# Interface mutations in a minibinder for a bacterial NIPSNAP protein

The target is a bacterial NIPSNAP domain-containing protein. Its binding site spans helices and strands and mixes hydrophobic side chains with charged ones.

Target sequence: MFYRKKTYQVKSEFVSTFNKHFNQNLLPTQIKHGSRLVGRWMTNDQDGLVEIFAIWEYDSYGSYVQIEEEVRGDRAHVKRVKDWYDRHGGRDYVISKQLVSVNDEEIYSTVER

Starting design, an 84-residue helical minibinder: MEFDFSLADAEDYFELERALHELKEYIRRNYPPEVYKAANNALNKQLILGEFLGDKEEFKEFKERVERFVEEDLAKLLSKAEKR

The predicted pose of the binder on its target:
Amino acid sequence: MFYRKKTYQVKSEFVSTFNKHFNQNLLPTQIKHGSRLVGRWMTNDQDGLVEIFAIWEYDSYGSYVQIEEEVRGDRAHVKRVKDWYDRHGGRDYVISKQLVSVNDEEIYSTVER
Amino acid sequence: MEFDFSLADAEDYFELERALHELKEYIRRNYPPEVYKAANNALNKQLILGEFLGDKEEFKEFKERVERFVEEDLAKLLSKAEKR
Repeated sequence: MFYRKKTYQVKSEFVSTFNKHFNQNLLPTQIKHGSRLVGRWMTNDQDGLVEIFAIWEYDSYGSYVQIEEEVRGDRAHVKRVKDWYDRHGGRDYVISKQLVSVNDEEIYSTVER
Repeated sequence: MEFDFSLADAEDYFELERALHELKEYIRRNYPPEVYKAANNALNKQLILGEFLGDKEEFKEFKERVERFVEEDLAKLLSKAEKR
């Protein structure tokens, strides 16, 4: 098993928009190409920031790479994501101003199977 | 460059991502936690800018952007900090 954890610190006013984008645009394409979402959660608002994180499960690192290549090759998906960014001020604006911090890391199970 | 890190051998996004992971680990081991946090955030944001770039020409341009970021902006951030 190969696990990834994606974590964002997101401005509170953007949380609803960002979660809607994930549920409508990102998740369906990930599932289509074989990604498995363990879960995605958010915290309470703390001083105008919300932490949002997701854990993804893959059979192996090789499976992760293959799935991500398929997602990147999904031209309808790539266009939807680009169009979404354009509607919200552009990719650079969203990433620099609305996503206060971003982390993406490999994580490991501590539970024996 | 002070830490002599090269991205030149990366031929796709995933090789670049792995190379940047090694750079993040170097910074984590050798710099204060606050410097690592800033560098890690900045490098992760660079990687997001390259998500869903589908062809070789887009990747080449993205890689050159990341190389300039590491050589200029990241190097400046690290030069202001003391190693541990």

On the target, the helical part of the site includes Tyr64, Arg72, Arg91 and Ile95, while the strands contribute Arg4 and Val100 through Glu106. All structures and effects on binding are computed predictions, not measurements. Each candidate is made from, and compared with, the working design, meaning the best design up to that point.

## F14V

Binder Phe14, in the first helix, rests against target Tyr64, Val65 and Glu68. Replacing it with valine leaves predicted binding essentially unchanged, and the mutation is not kept. Val14 touches target Glu69 instead, suggesting that the aromatic ring is not essential.

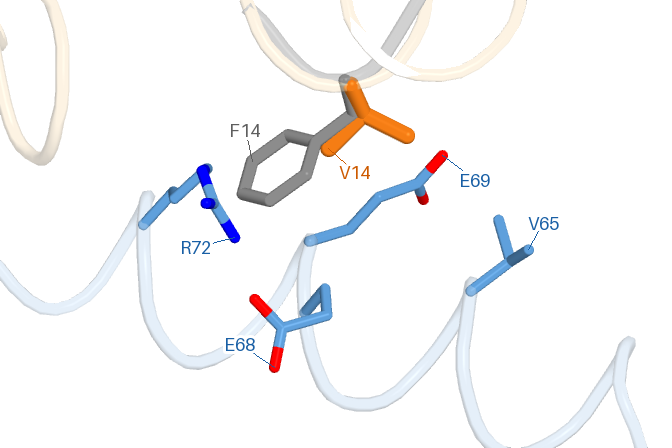
F14V near target Val65, Glu68, Glu69 and Arg72, with the old binder overlaid on the new pose (old side chain gray, new orange, target residues blue). Dashes in these pictures mark polar contacts in a single prediction; only those that persist from model to model count as bonds in the text.

## L49M

In the second helix, binder Leu49 lies against target Arg91 and Ile95. Methionine here is predicted to make little difference to binding, so leucine stays. The longer, flexible chain also reaches target Asp92, apparently without net benefit.

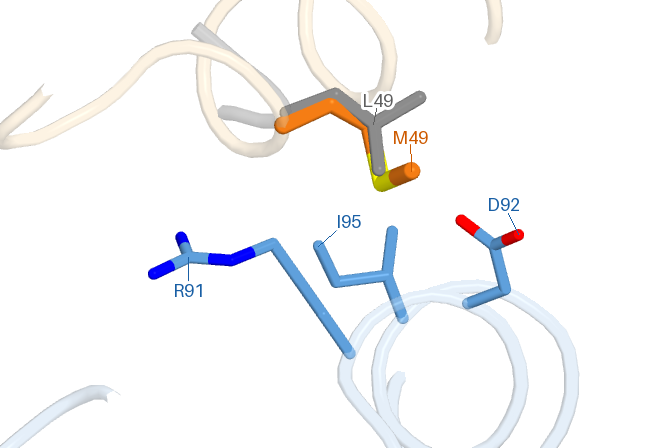
L49M beside target Arg91, Asp92 and Ile95.

## F14D/E17W

This candidate puts aspartate in place of binder Phe14, which contacts target Tyr64, Val65 and Glu68, and tryptophan in place of binder Glu17, which forms a salt bridge with target Arg4 near Asp104. The pair is predicted to impair binding and is discarded. The binder cannot be placed reliably, so its contacts are unknown. An acid near target Glu68 or the loss of charge pairing with Arg4 could be responsible.

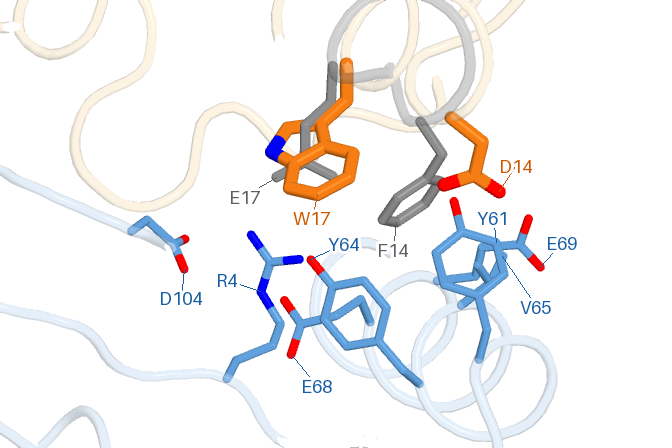
F14D/E17W overlaid on the earlier design's pose, with target Arg4, Tyr64, Val65, Glu68 and Asp104.

## K24L

Binder Lys24, in the first helix, only grazes target Asp104. With leucine, predicted binding is about the same, and lysine is retained. Leu24 makes no consistent target contact, so the added hydrophobic surface probably goes unused.

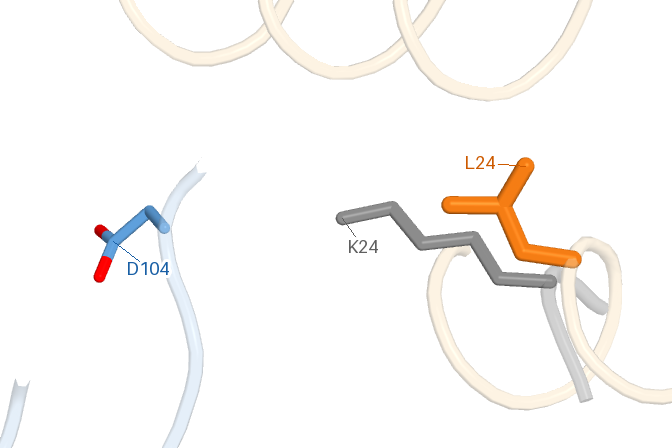
K24L near target Asp104.

## H21F/G50Y

Binder His21, in the first helix, has no persistent target contact, while Gly50, in a binder loop, hydrogen-bonds through its backbone to target Arg72. Changing them to phenylalanine and tyrosine is predicted to improve binding greatly, and this candidate becomes the working design.

Phe21 lies against target Arg4 and Asp104, Tyr50 keeps the backbone bond, and binder Lys24 gains a hydrogen bond to the Asp104 backbone. The phenyl ring may help by covering the strand surface, as aromatic faces pair well with arginine, but this candidate does not separate the two mutations.

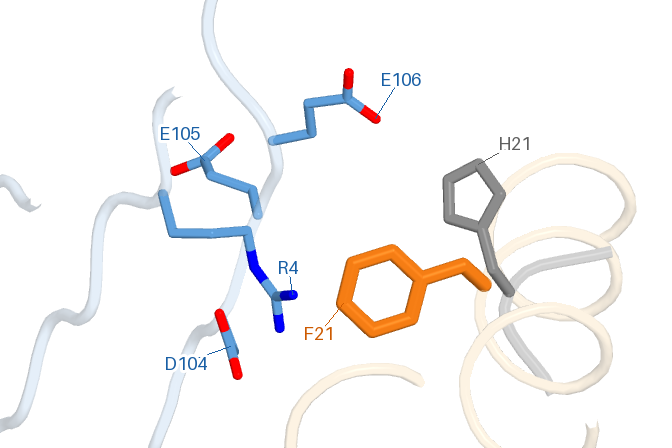
H21F with target Arg4, Asp104, Glu105 and Glu106.

## F14A

Binder Phe14 now touches target Tyr64, Val65, Glu68 and Glu69. Trimming it to alanine has no appreciable effect on predicted binding and is not carried forward. Ala14 reaches only Val65, while binder Glu58 gains a salt bridge to target Lys82. Either the ring contributes little or changes elsewhere compensate.

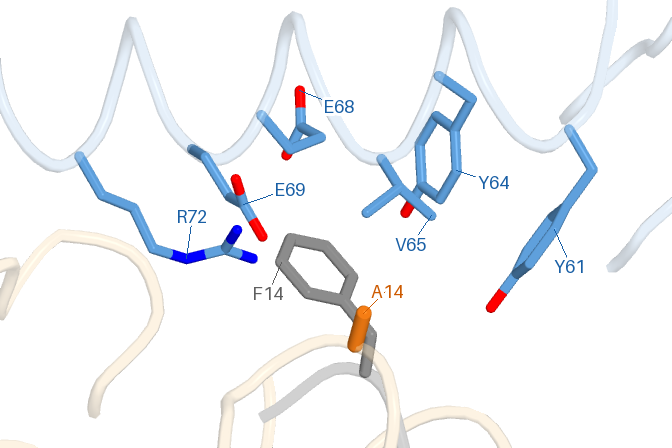
F14A facing target Tyr64, Val65, Glu68 and Glu69.

## E17K

Binder Glu17 pairs with target Arg4, hydrogen-bonds to Tyr64 and sits near the like-charged Asp104. Reversing its charge with lysine is predicted to impair binding, so glutamate stays.

Lys17 keeps the Tyr64 bond and bridges to Asp104, but brings a positive charge beside Arg4. The pose shifts, binder Phe21 loses contact with Arg4 and Asp104, and binder Lys24 loses its hydrogen bond. Complementing Arg4 thus appears more valuable than complementing Asp104.

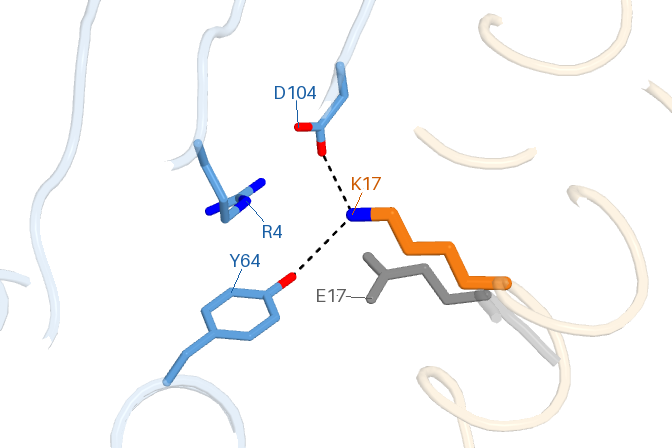
E17K among target Arg4, Tyr64 and Asp104.

## F14I

Isoleucine replaces binder Phe14 against target Tyr64, Val65, Glu68 and Glu69. The mutation is predicted to impair binding and is dropped. Ile14 keeps all these contacts except Glu69, and binder Asn41 loses a hydrogen bond to the target Val100 backbone. Since alanine and the similarly branched valine are tolerated, the local contacts do not explain this result.

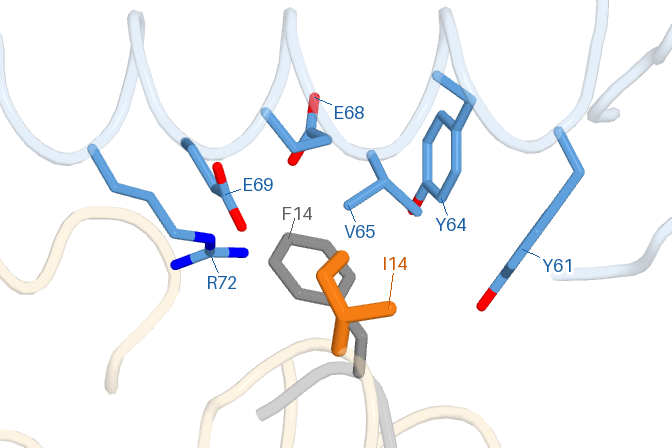
F14I facing target Tyr64, Val65, Glu68 and Glu69.

## E51Q

In the working design, the backbone of binder loop residue Glu51 hydrogen-bonds to target Arg72. Its neutral counterpart, glutamine, leaves predicted binding much as it is and is not adopted. Gln51 rests against target Arg91, and a charge here seems unnecessary in this setting.

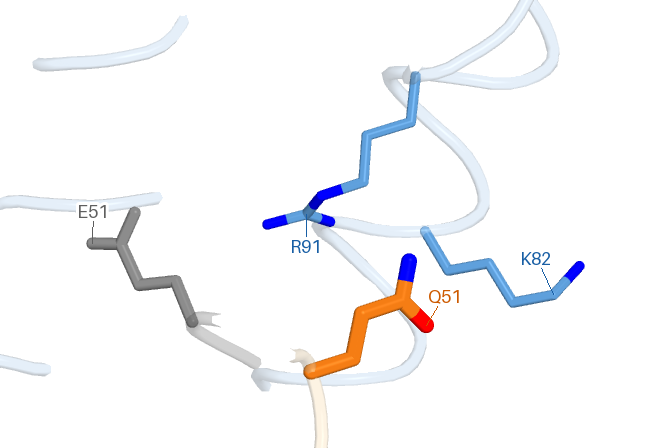
E51Q near target Lys82 and Arg91, with the old binder overlaid on the new pose.

## L49M in the H21F/G50Y background

Binder Leu49, still against target Arg91 and Ile95, is again changed to methionine. Here the mutation is predicted to improve binding, and it joins the working design. Met49 has the same partners, while binder Phe52 gains contact with target Arg75. The flexible chain may let the adjoining loop settle differently, a benefit that seems to depend on context, given the neutral result in the starting design.

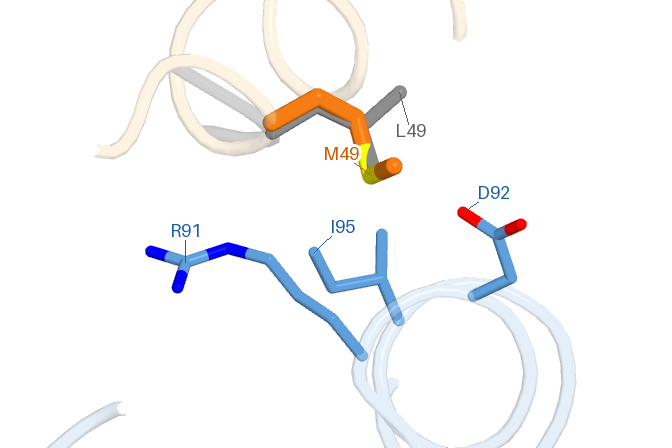
L49M with target Arg91, Asp92 and Ile95.

## N44S

Binder Asn44, in the second helix, touches target Val102 and Asn103 and hydrogen-bonds to the Val102 backbone. Serine is predicted to improve binding and is carried forward.

Ser44 still touches Val102 but bonds to the backbone of target Asp104. Binder Asn40 moves its hydrogen bond from Asn103 to that same backbone, and binder Tyr36 gains one to target Glu105, although binder Asn41 loses its bond to Val100. A smaller polar side chain plausibly lets the helix fit better along the strand.

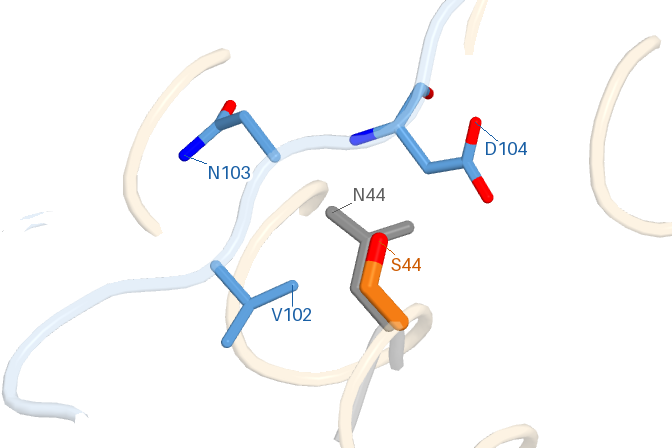
N44S beside target Val102, Asn103 and Asp104.

## N40A

One helical turn away, binder Asn40 touches target Asn103 and bonds to the Asp104 backbone. Predicted binding holds about level with alanine, and the working design is unchanged. Ala40 only brushes target Val102 and Asn103. New contacts, from binder Lys24 to Asn103 and binder Met49 to target Ile95, may offset the lost hydrogen bonding.

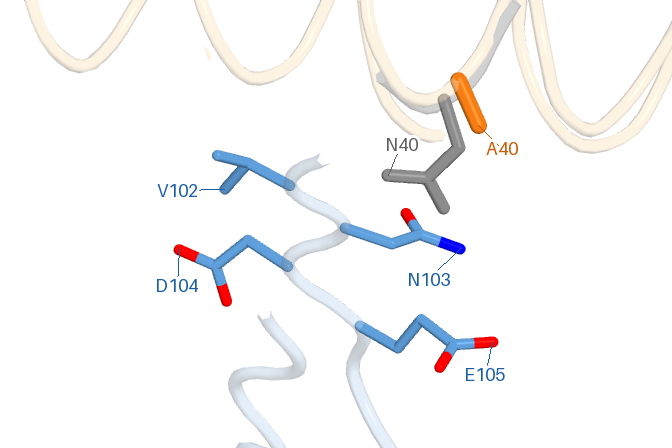
N40A along target Val102, Asn103, Asp104 and Glu105.

## E17Q/N40H

Glutamine replaces binder Glu17, the partner of target Arg4 and Tyr64, and histidine replaces binder Asn40, the partner of target Asn103 and Asp104. Together they are predicted to impair binding severely, and neither is kept.

Gln17 retains the Tyr64 hydrogen bond but not the salt bridge, and His40 bonds to Asn103. The binder shifts, and its Phe21 loses contact with target Asp104 and Glu105. The resemblance to E17K points to the missing negative charge, though the bulkier histidine may also contribute.

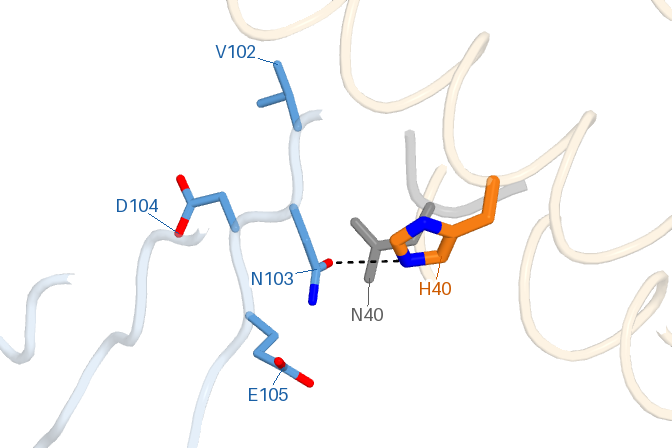
N40H along target Val102, Asn103, Asp104 and Glu105.

## N40S/Y50G

Binder Asn40, against target Asn103 and Asp104, becomes serine, and binder Tyr50, whose backbone bonds to target Arg72, reverts to glycine. The combination is predicted to be roughly neutral for binding and is not adopted. Ser40 hydrogen-bonds to Asn103, Gly50 has no lasting target contact, and binder Phe14 and Phe52 now touch Arg72. This hints that Phe21 matters more than Tyr50 in the earlier gain, although N40S could mask a loss.

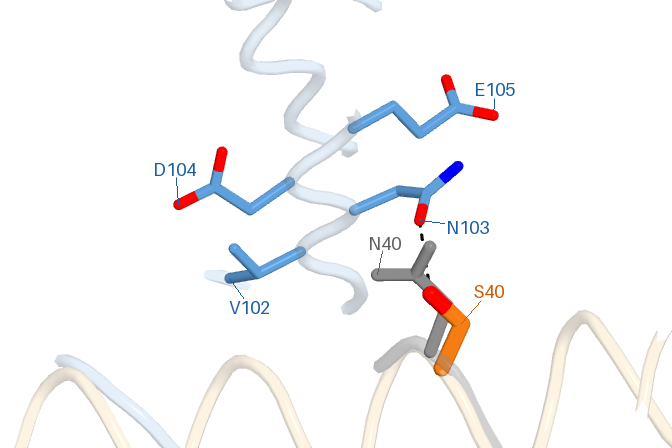
N40S along target Val102, Asn103, Asp104 and Glu105.

## R18M/N41V

Binder Arg18, in the first helix, lies against target Tyr61 and forms a salt bridge with Glu106. Binder Asn41, in the second, touches target Ser101 and bonds to the Val102 backbone through both side chain and main chain. Substituting methionine and valine, respectively, is predicted to impair binding greatly, and the candidate is set aside. No reliable pose emerges. Neither hydrophobic side chain can supply the original polar interactions, a likely cause, but their individual effects are unresolved.

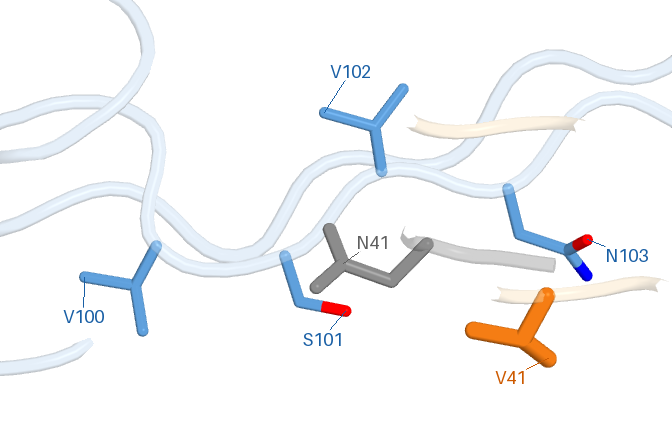
N41V with target Val100, Ser101, Val102 and Asn103.

## I48M

Binder Ile48, late in the second helix, sits against target Ile95 and Val102, with its backbone bonded to Arg91. Methionine is predicted to improve binding and enters the working design. Met48 keeps the same partners, and the backbone of binder Lys37 gains a hydrogen bond to target Asn103. An unbranched chain may conform better to this hydrophobic patch, though the contacts alone do not establish that.

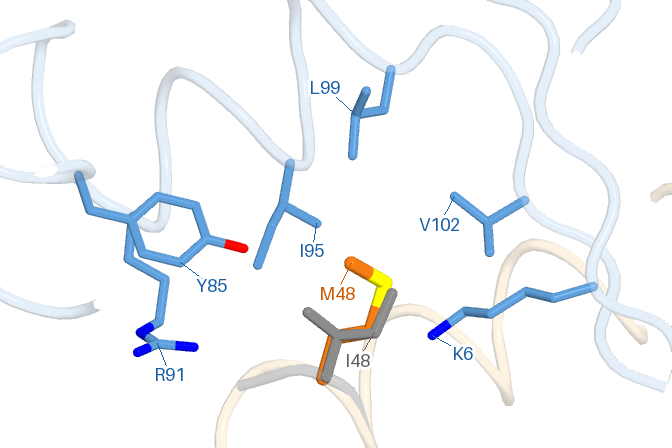
I48M among target Lys6, Tyr85, Arg91, Ile95, Leu99 and Val102.

## H21F/N44S/I48M/L49M/G50Y

The best design overall carries these five mutations and is predicted to bind far better than the starting design, with a confidently modelled interface.

Final sequence: MEFDFSLADAEDYFELERALFELKEYIRRNYPPEVYKAANNALSKQLMMYEFLGDKEEFKEFKERVERFVEEDLAKLLSKAEKR

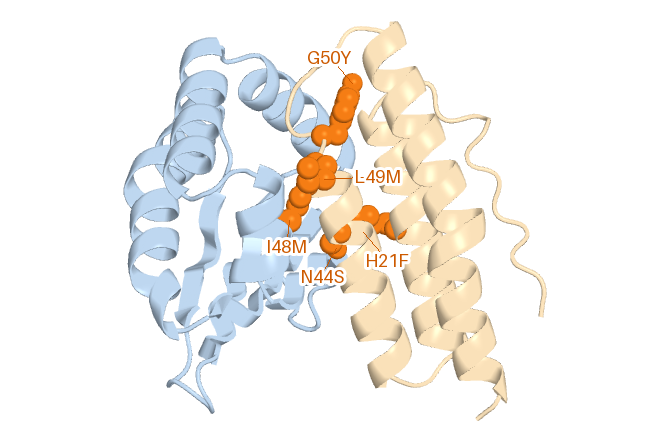
The whole final complex, with the target pale blue, the binder pale orange and side chains that differ from the start as orange spheres.

On the binder's first helix, the predictions favor glutamate at position 17 to pair with target Arg4, alongside phenylalanine at 21 to cover Arg4, Asp104 and Glu105. On the second helix, they favor a small polar serine at 44 against the target strand and flexible methionines at 48 and 49, the former on target Ile95 and Val102 and the latter on Arg91 and Asp92.

Binder Arg18 and Asn41 appear worth preserving as polar partners for target Glu106 and the Val102 backbone, although they are tested only together. Binder Lys45 bonds to the backbones of target Ile95, Leu99 and Val100, but its importance is untested. Binder positions 14, 24, 40, 50 and 51 each tolerate some substitution.

The predictions disfavor a positive charge at position 17, and probably any loss of its acid, as well as isoleucine at 14 and joint hydrophobic replacement of 18 and 41. Overall, they favor a binder that complements target Arg4, hydrogen-bonds along the strand backbone and presents adaptable hydrophobic side chains around target Ile95 and Val102.